# Fitting a minibinder to a NIPSNAP family protein

This site on a NIPSNAP family protein poses a mixed chemical problem. Greasy side chains lie among acidic, basic and polar ones, spread over helices, strands and loops, and a 69-residue helical minibinder has to accommodate them together.

Target sequence: MGEVSYSAIDRAYPYQVALPDDICCMHNLTLIMEFCETRGLHHLTQHVTAVWPNGKQEHYRLHCFADLASAEPFRDHFGGVMFDPKRDRENSRARGAWHRKDEYKRILESGPLRVPEILRV

Starting binder: SDVLSKFSPETIEKYRKELIELAYSYYERRIANGETEVSISDILKYVKRLVRKMSDKPVALELLDELTQ

All structures and binding outcomes here are computational predictions, not measurements. Each step makes one substitution in the working design, the best binder so far, and only predicted improvements carry forward.

## 1. E28I

Binder Glu28, on helix 1, has no stable contact with the target. Should we expect E28I to improve binding?

Yes, improvement is expected, and E28I joins the working design. Ile28 rests against target Leu29 and Met33, probably covering a greasy patch that glutamate suits poorly.

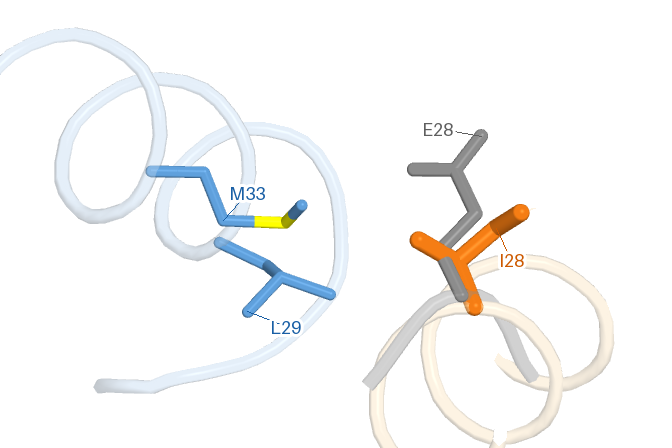
E28I, with the old side chain gray, the new one orange, and target Leu29 and Met33 blue. These views use one predicted model apiece and draw its polar contacts as dashes; some don't hold up in repeat predictions, and the text doesn't count them.

## 2. I28V

How does I28V, which trims the side chain touching target Leu29 and Met33, alter the interaction?

Predicted binding is essentially unaltered, so Ile28 stays. Valine reaches both partners, suggesting that the patch accepts either branched side chain, although binder Tyr46 loses contact with target Asp21.

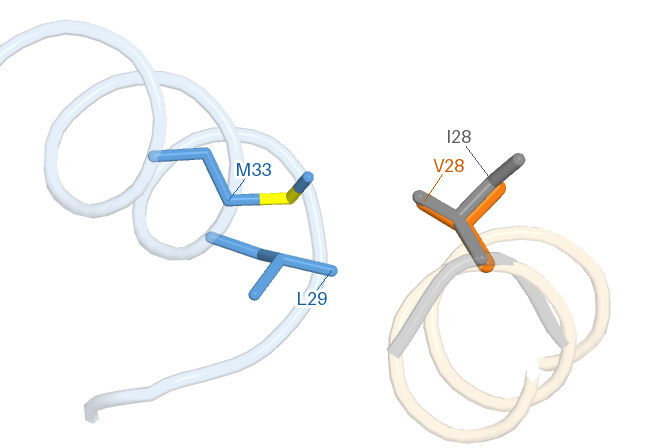
I28V beside target Leu29 and Met33.

## 3. K53A

Binder Lys53, on helix 2, forms salt bridges with target Asp22 and Glu58. How does K53A stack up against the working design?

Far behind it, in the prediction. The binder adopts a different pose, with Ala53 against target Pro116. Lysine's reach and charge may help set the binder's orientation.

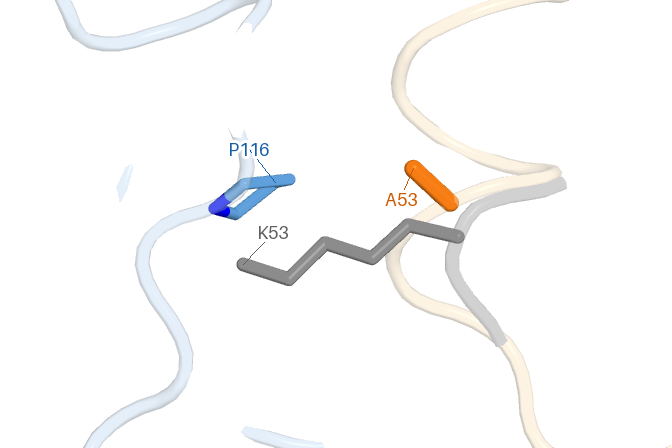
K53A with target Pro116.

## 4. R29E

Binder Arg29, on helix 1, pairs with target Asp21 and touches Leu29, but lies against the target's positive Arg61. Is R29E a help, a hindrance or neither?

A predicted help, and it is kept. In a shifted pose, Glu29 forms a salt bridge with target Arg61 and hydrogen bonds to Thr45 and His47, while binder Asn33 gains a bond to Thr45. Relieving the repulsion and engaging these strands plausibly outweighs placing an acid near target Asp21.

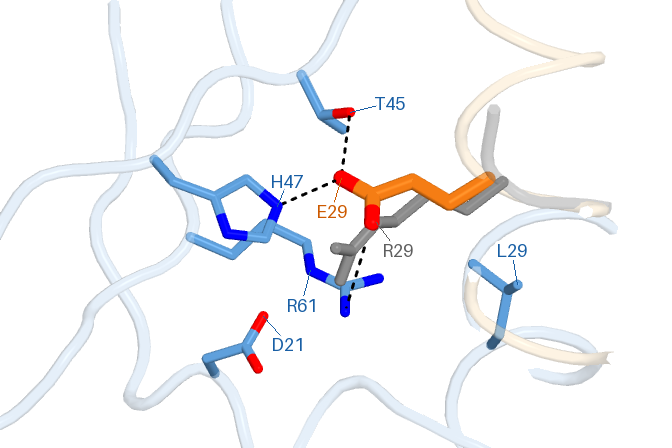
R29E among target Asp21, Leu29, Thr45, His47 and Arg61.

## 5. N33H

Binder Asn33, on helix 1, touches target Leu44 and hydrogen bonds to both the backbone and side chain of Thr45. Should N33H improve the binder?

No, expect a steep decline. Histidine keeps only the backbone bond, and binder Glu29 loses its bond to target His47. The ring seems unable to reproduce the amide's fit.

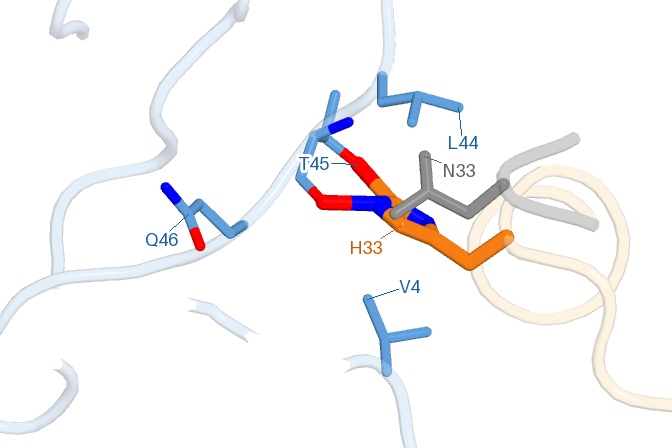
N33H near target Leu44 and Thr45.

## 6. L50M

Binder Leu50, on helix 2, leans on target Leu119. What does L50M do to the interaction?

The modelled interaction hardly changes, and Leu50 remains. Methionine still meets target Leu119 and also touches Asp22, so preserving the nonpolar contact may be enough.

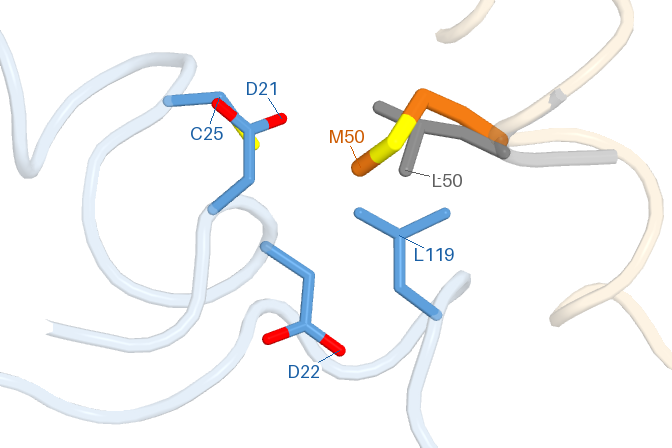
L50M beside target Asp22 and Leu119.

## 7. E29K

Binder Glu29 engages target Thr45, His47 and Arg61. Where does E29K stand against the working design?

It is predicted to trail by a wide margin. The pose shifts and the glutamate's hydrogen bonds and salt bridge disappear. Lysine sits against target Arg61, where repulsion probably adds to the cost.

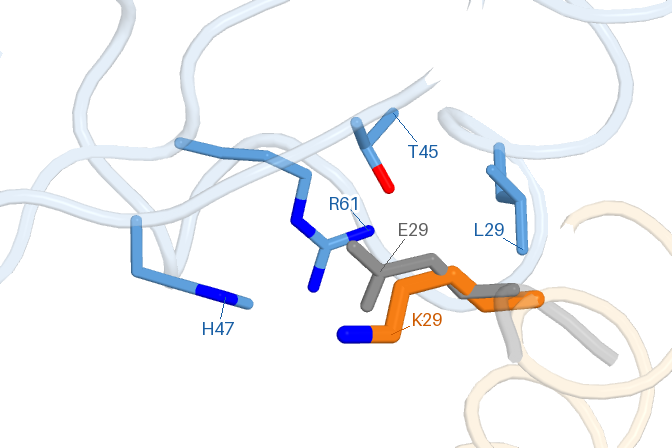
E29K with target Thr45, His47 and Arg61.

## 8. N33L

N33L replaces the binder amide that touches target Leu44 and bonds to Thr45. Does it help, hinder or do neither?

It is computed to hinder severely. No reliable pose emerges, so new contacts cannot be read. Leucine's side chain cannot hydrogen bond, which is a plausible cause.

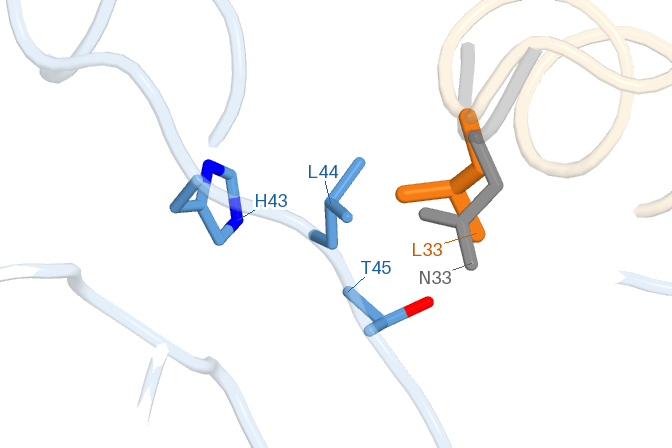
N33L with target His43, Leu44 and Thr45.

## 9. M54T

Binder Met54, on helix 2, contacts target Ile118 and Leu119. Would we expect a better binder with M54T?

Yes, a gain is expected, and the working design takes it. Thr54 touches target Arg106 and Leu119 and hydrogen bonds to the Leu119 backbone. The pose shifts, and binder Tyr26 gains a bond to target Asp21. Both the hydroxyl and the new seating may contribute.

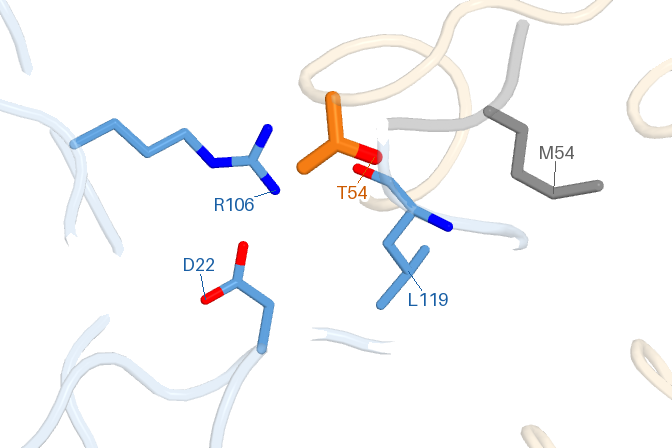
M54T near target Asp22, Arg106 and Leu119.

## 10. K57G

Binder Lys57, in a loop, lies against target Ile118. How does K57G affect the interaction?

Predicted binding is diminished. Glycine makes no lasting contact, and binder Tyr26 loses target Asp21 and Cys25. The missing side chain or a looser loop could be responsible.

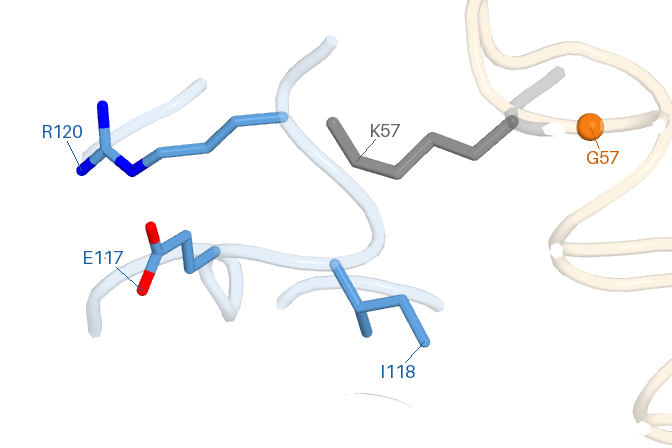
K57G near target Glu117, Ile118 and Arg120.

## 11. L50E

Binder Leu50 still rests on target Leu119. How does the L50E variant compare?

It falls behind in the prediction. The pose shifts, and Glu50 sits near target Asp21 and Asp22, apparently trading a greasy contact for repulsion between acids.

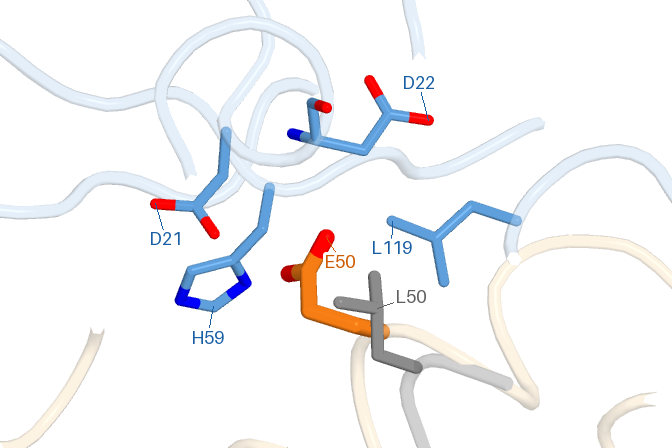
L50E with target Asp21, Asp22 and Leu119.

## 12. E18N

Binder Glu18, on helix 1, only grazes target Met26 and Ile118. Is E18N a benefit or a burden?

Neither, really, by the prediction, so Glu18 stays. Asn18 touches target Ile118 while binder Lys57 lets go of it, perhaps an even exchange.

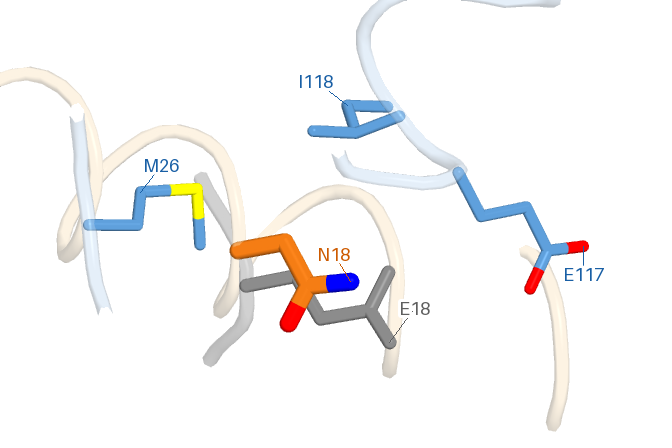
E18N beside target Met26 and Ile118.

## 13. E35K

Binder Glu35, in a loop, touches the similarly charged target Glu3. Should we expect E35K to do better?

No, expect a large decline, even though Lys35 forms a salt bridge with Glu3. That local contact does not explain the result. Losses elsewhere, including binder Tyr26's bond to target Asp21, may matter more.

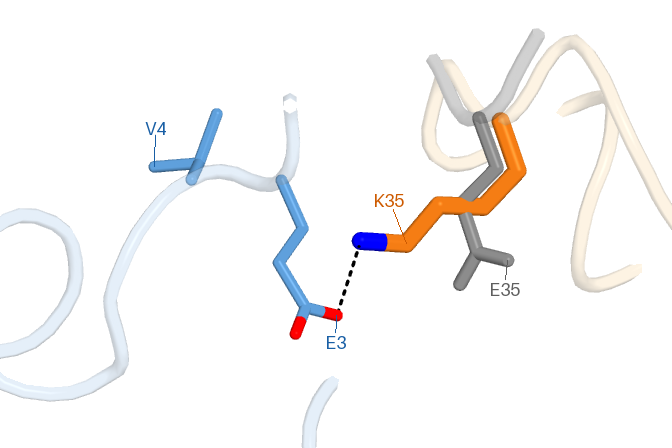
E35K with target Glu3 and Val4.

## 14. E29D

E29D shortens the binder acid that reaches target Thr45, His47 and Arg61. What happens to the interaction?

It weakens in the model. Asp29 keeps Thr45 and Arg61 but misses His47, and the pose shifts. Charge alone appears insufficient without reach.

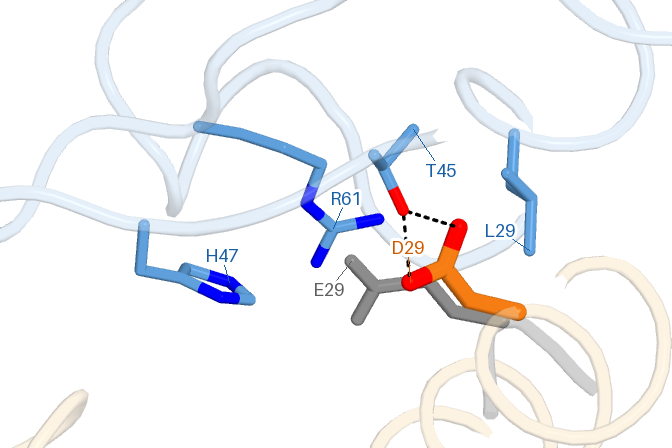
E29D among target Thr45, His47 and Arg61.

## 15. Y15L

Binder Tyr15, on helix 1, sits against target Ile118. How does Y15L measure up to the working design?

Behind it on predicted binding. Leu15 touches target Glu117, Ile118 and Val121, but the pose shifts and binder Tyr26 loses target Asp21 and Cys25. The aromatic ring may help seat the whole helix.

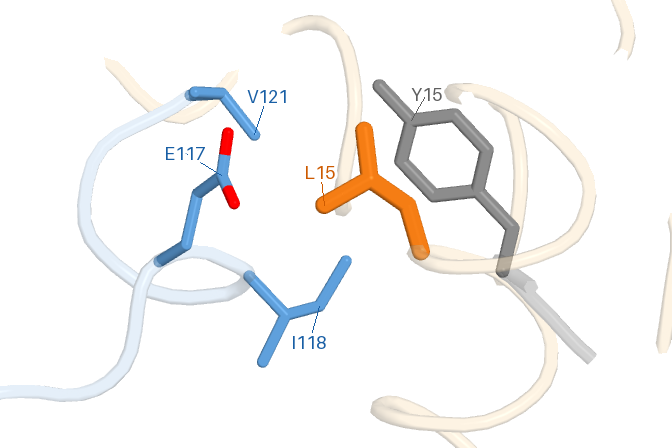
Y15L beside target Glu117, Ile118 and Val121.

## 16. E29K with Thr54 present

Binder Glu29 retains target Thr45, His47 and Arg61 in the design carrying M54T. Is E29K a help or a hindrance here?

A predicted hindrance. Lys29 pairs with target Asp21 and bonds to the Cys24 backbone, but this seemingly cannot offset the lost strand bonds and the like charge of target Arg61.

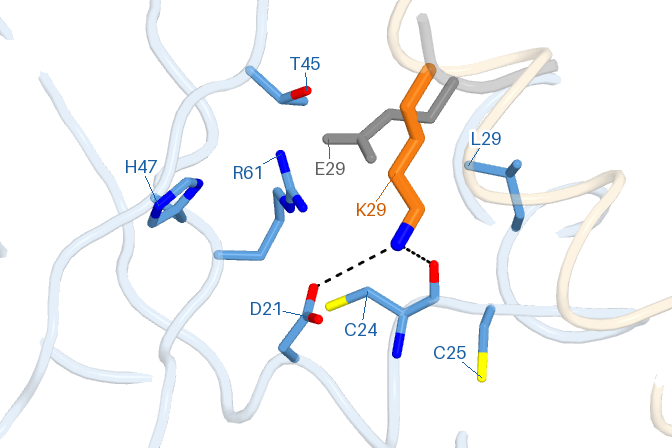
E29K with target Asp21, Cys24 and Arg61.

## 17. E35R

Binder Glu35 remains next to target Glu3. Would E35R bring an improvement?

No, a sharp drop is expected. Arg35 finds no consistent partner, the pose shifts, and binder Tyr26 again loses target Asp21. Why this loop prefers glutamate is unclear from the contacts.

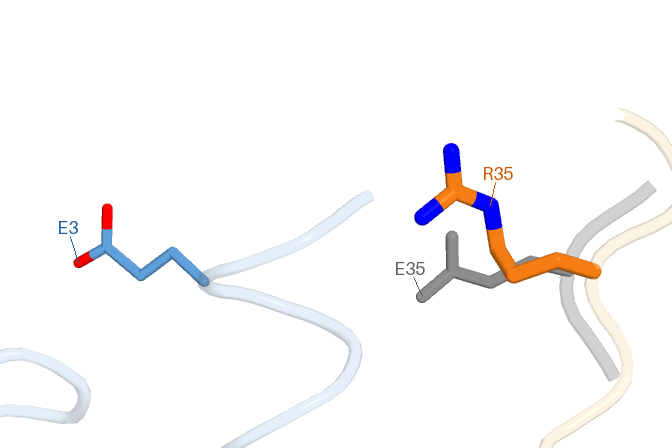
E35R with target Glu3.

## 18. E29W

How does E29W, which replaces the binder's acidic link to target Thr45, His47 and Arg61, change the interaction?

Computed binding stays about level, and Glu29 is retained. Tryptophan spreads over target Leu29, Ile32, Met33, Thr45, Arg61 and His63, and bonds to the Cys24 backbone. Broad packing apparently compensates for the lost polar network.

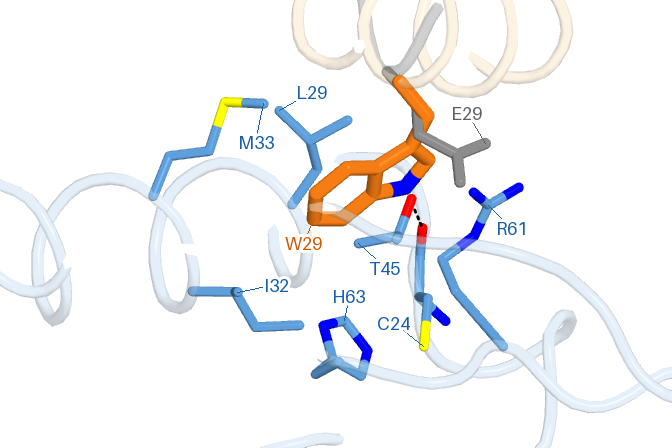
E29W among target Cys24, Leu29, Ile32, Met33, Thr45, Arg61 and His63.

## 19. S25L

Binder Ser25, on helix 1, touches target Cys25 and hydrogen bonds to the Met26 backbone. Where does S25L rank against the working design?

Far below it, as modelled. Leu25 contacts target Met26 and Leu29 but loses the bond, and binder Ile28 leaves its greasy patch. The extra bulk probably wedges the surfaces apart.

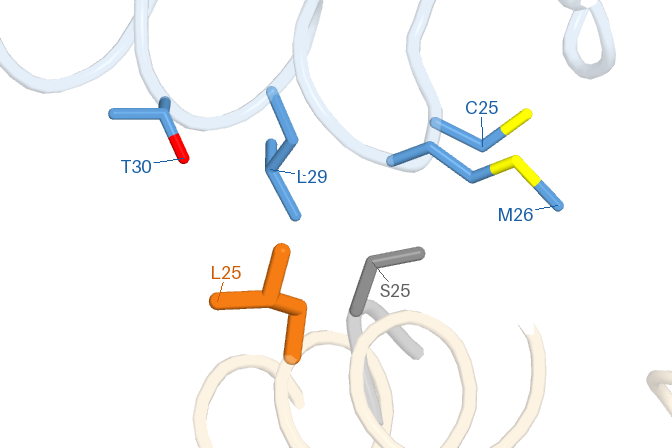
S25L near target Cys25, Met26 and Leu29.

## What this target wants

The best design of the series carries E28I, R29E and M54T. It is predicted to bind far better than the start, with a confidently modelled interface.

Final binder: SDVLSKFSPETIEKYRKELIELAYSYYIERIANGETEVSISDILKYVKRLVRKTSDKPVALELLDELTQ

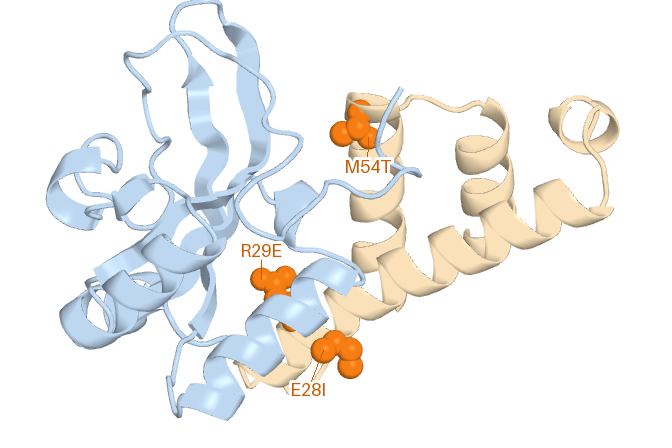
The final complex, with the target pale blue, the binder pale orange, and side chains that differ from the start as orange spheres.

On binder helix 1, the predictions favor a small hydrogen-bonding serine at 25, isoleucine or valine at 28 for target Leu29 and Met33, and asparagine at 33 for target Thr45. Position 29 can use either glutamate's polar reach or tryptophan's broad surface. Tyrosine is preferred to leucine at 15. Binder Tyr26 is never varied, but its bond to target Asp21 disappears in many lower-ranked variants.

On helix 2 and the following loop, they favor lysines at 53 and 57, leucine or methionine at 50, and threonine at 54 to meet the backbone of target Leu119.

They disfavor a positive charge or a short acid at 29, an acid at 50, leucine at 25, histidine or leucine at 33, and a positive charge at 35, however inviting the neighboring target Glu3 looks.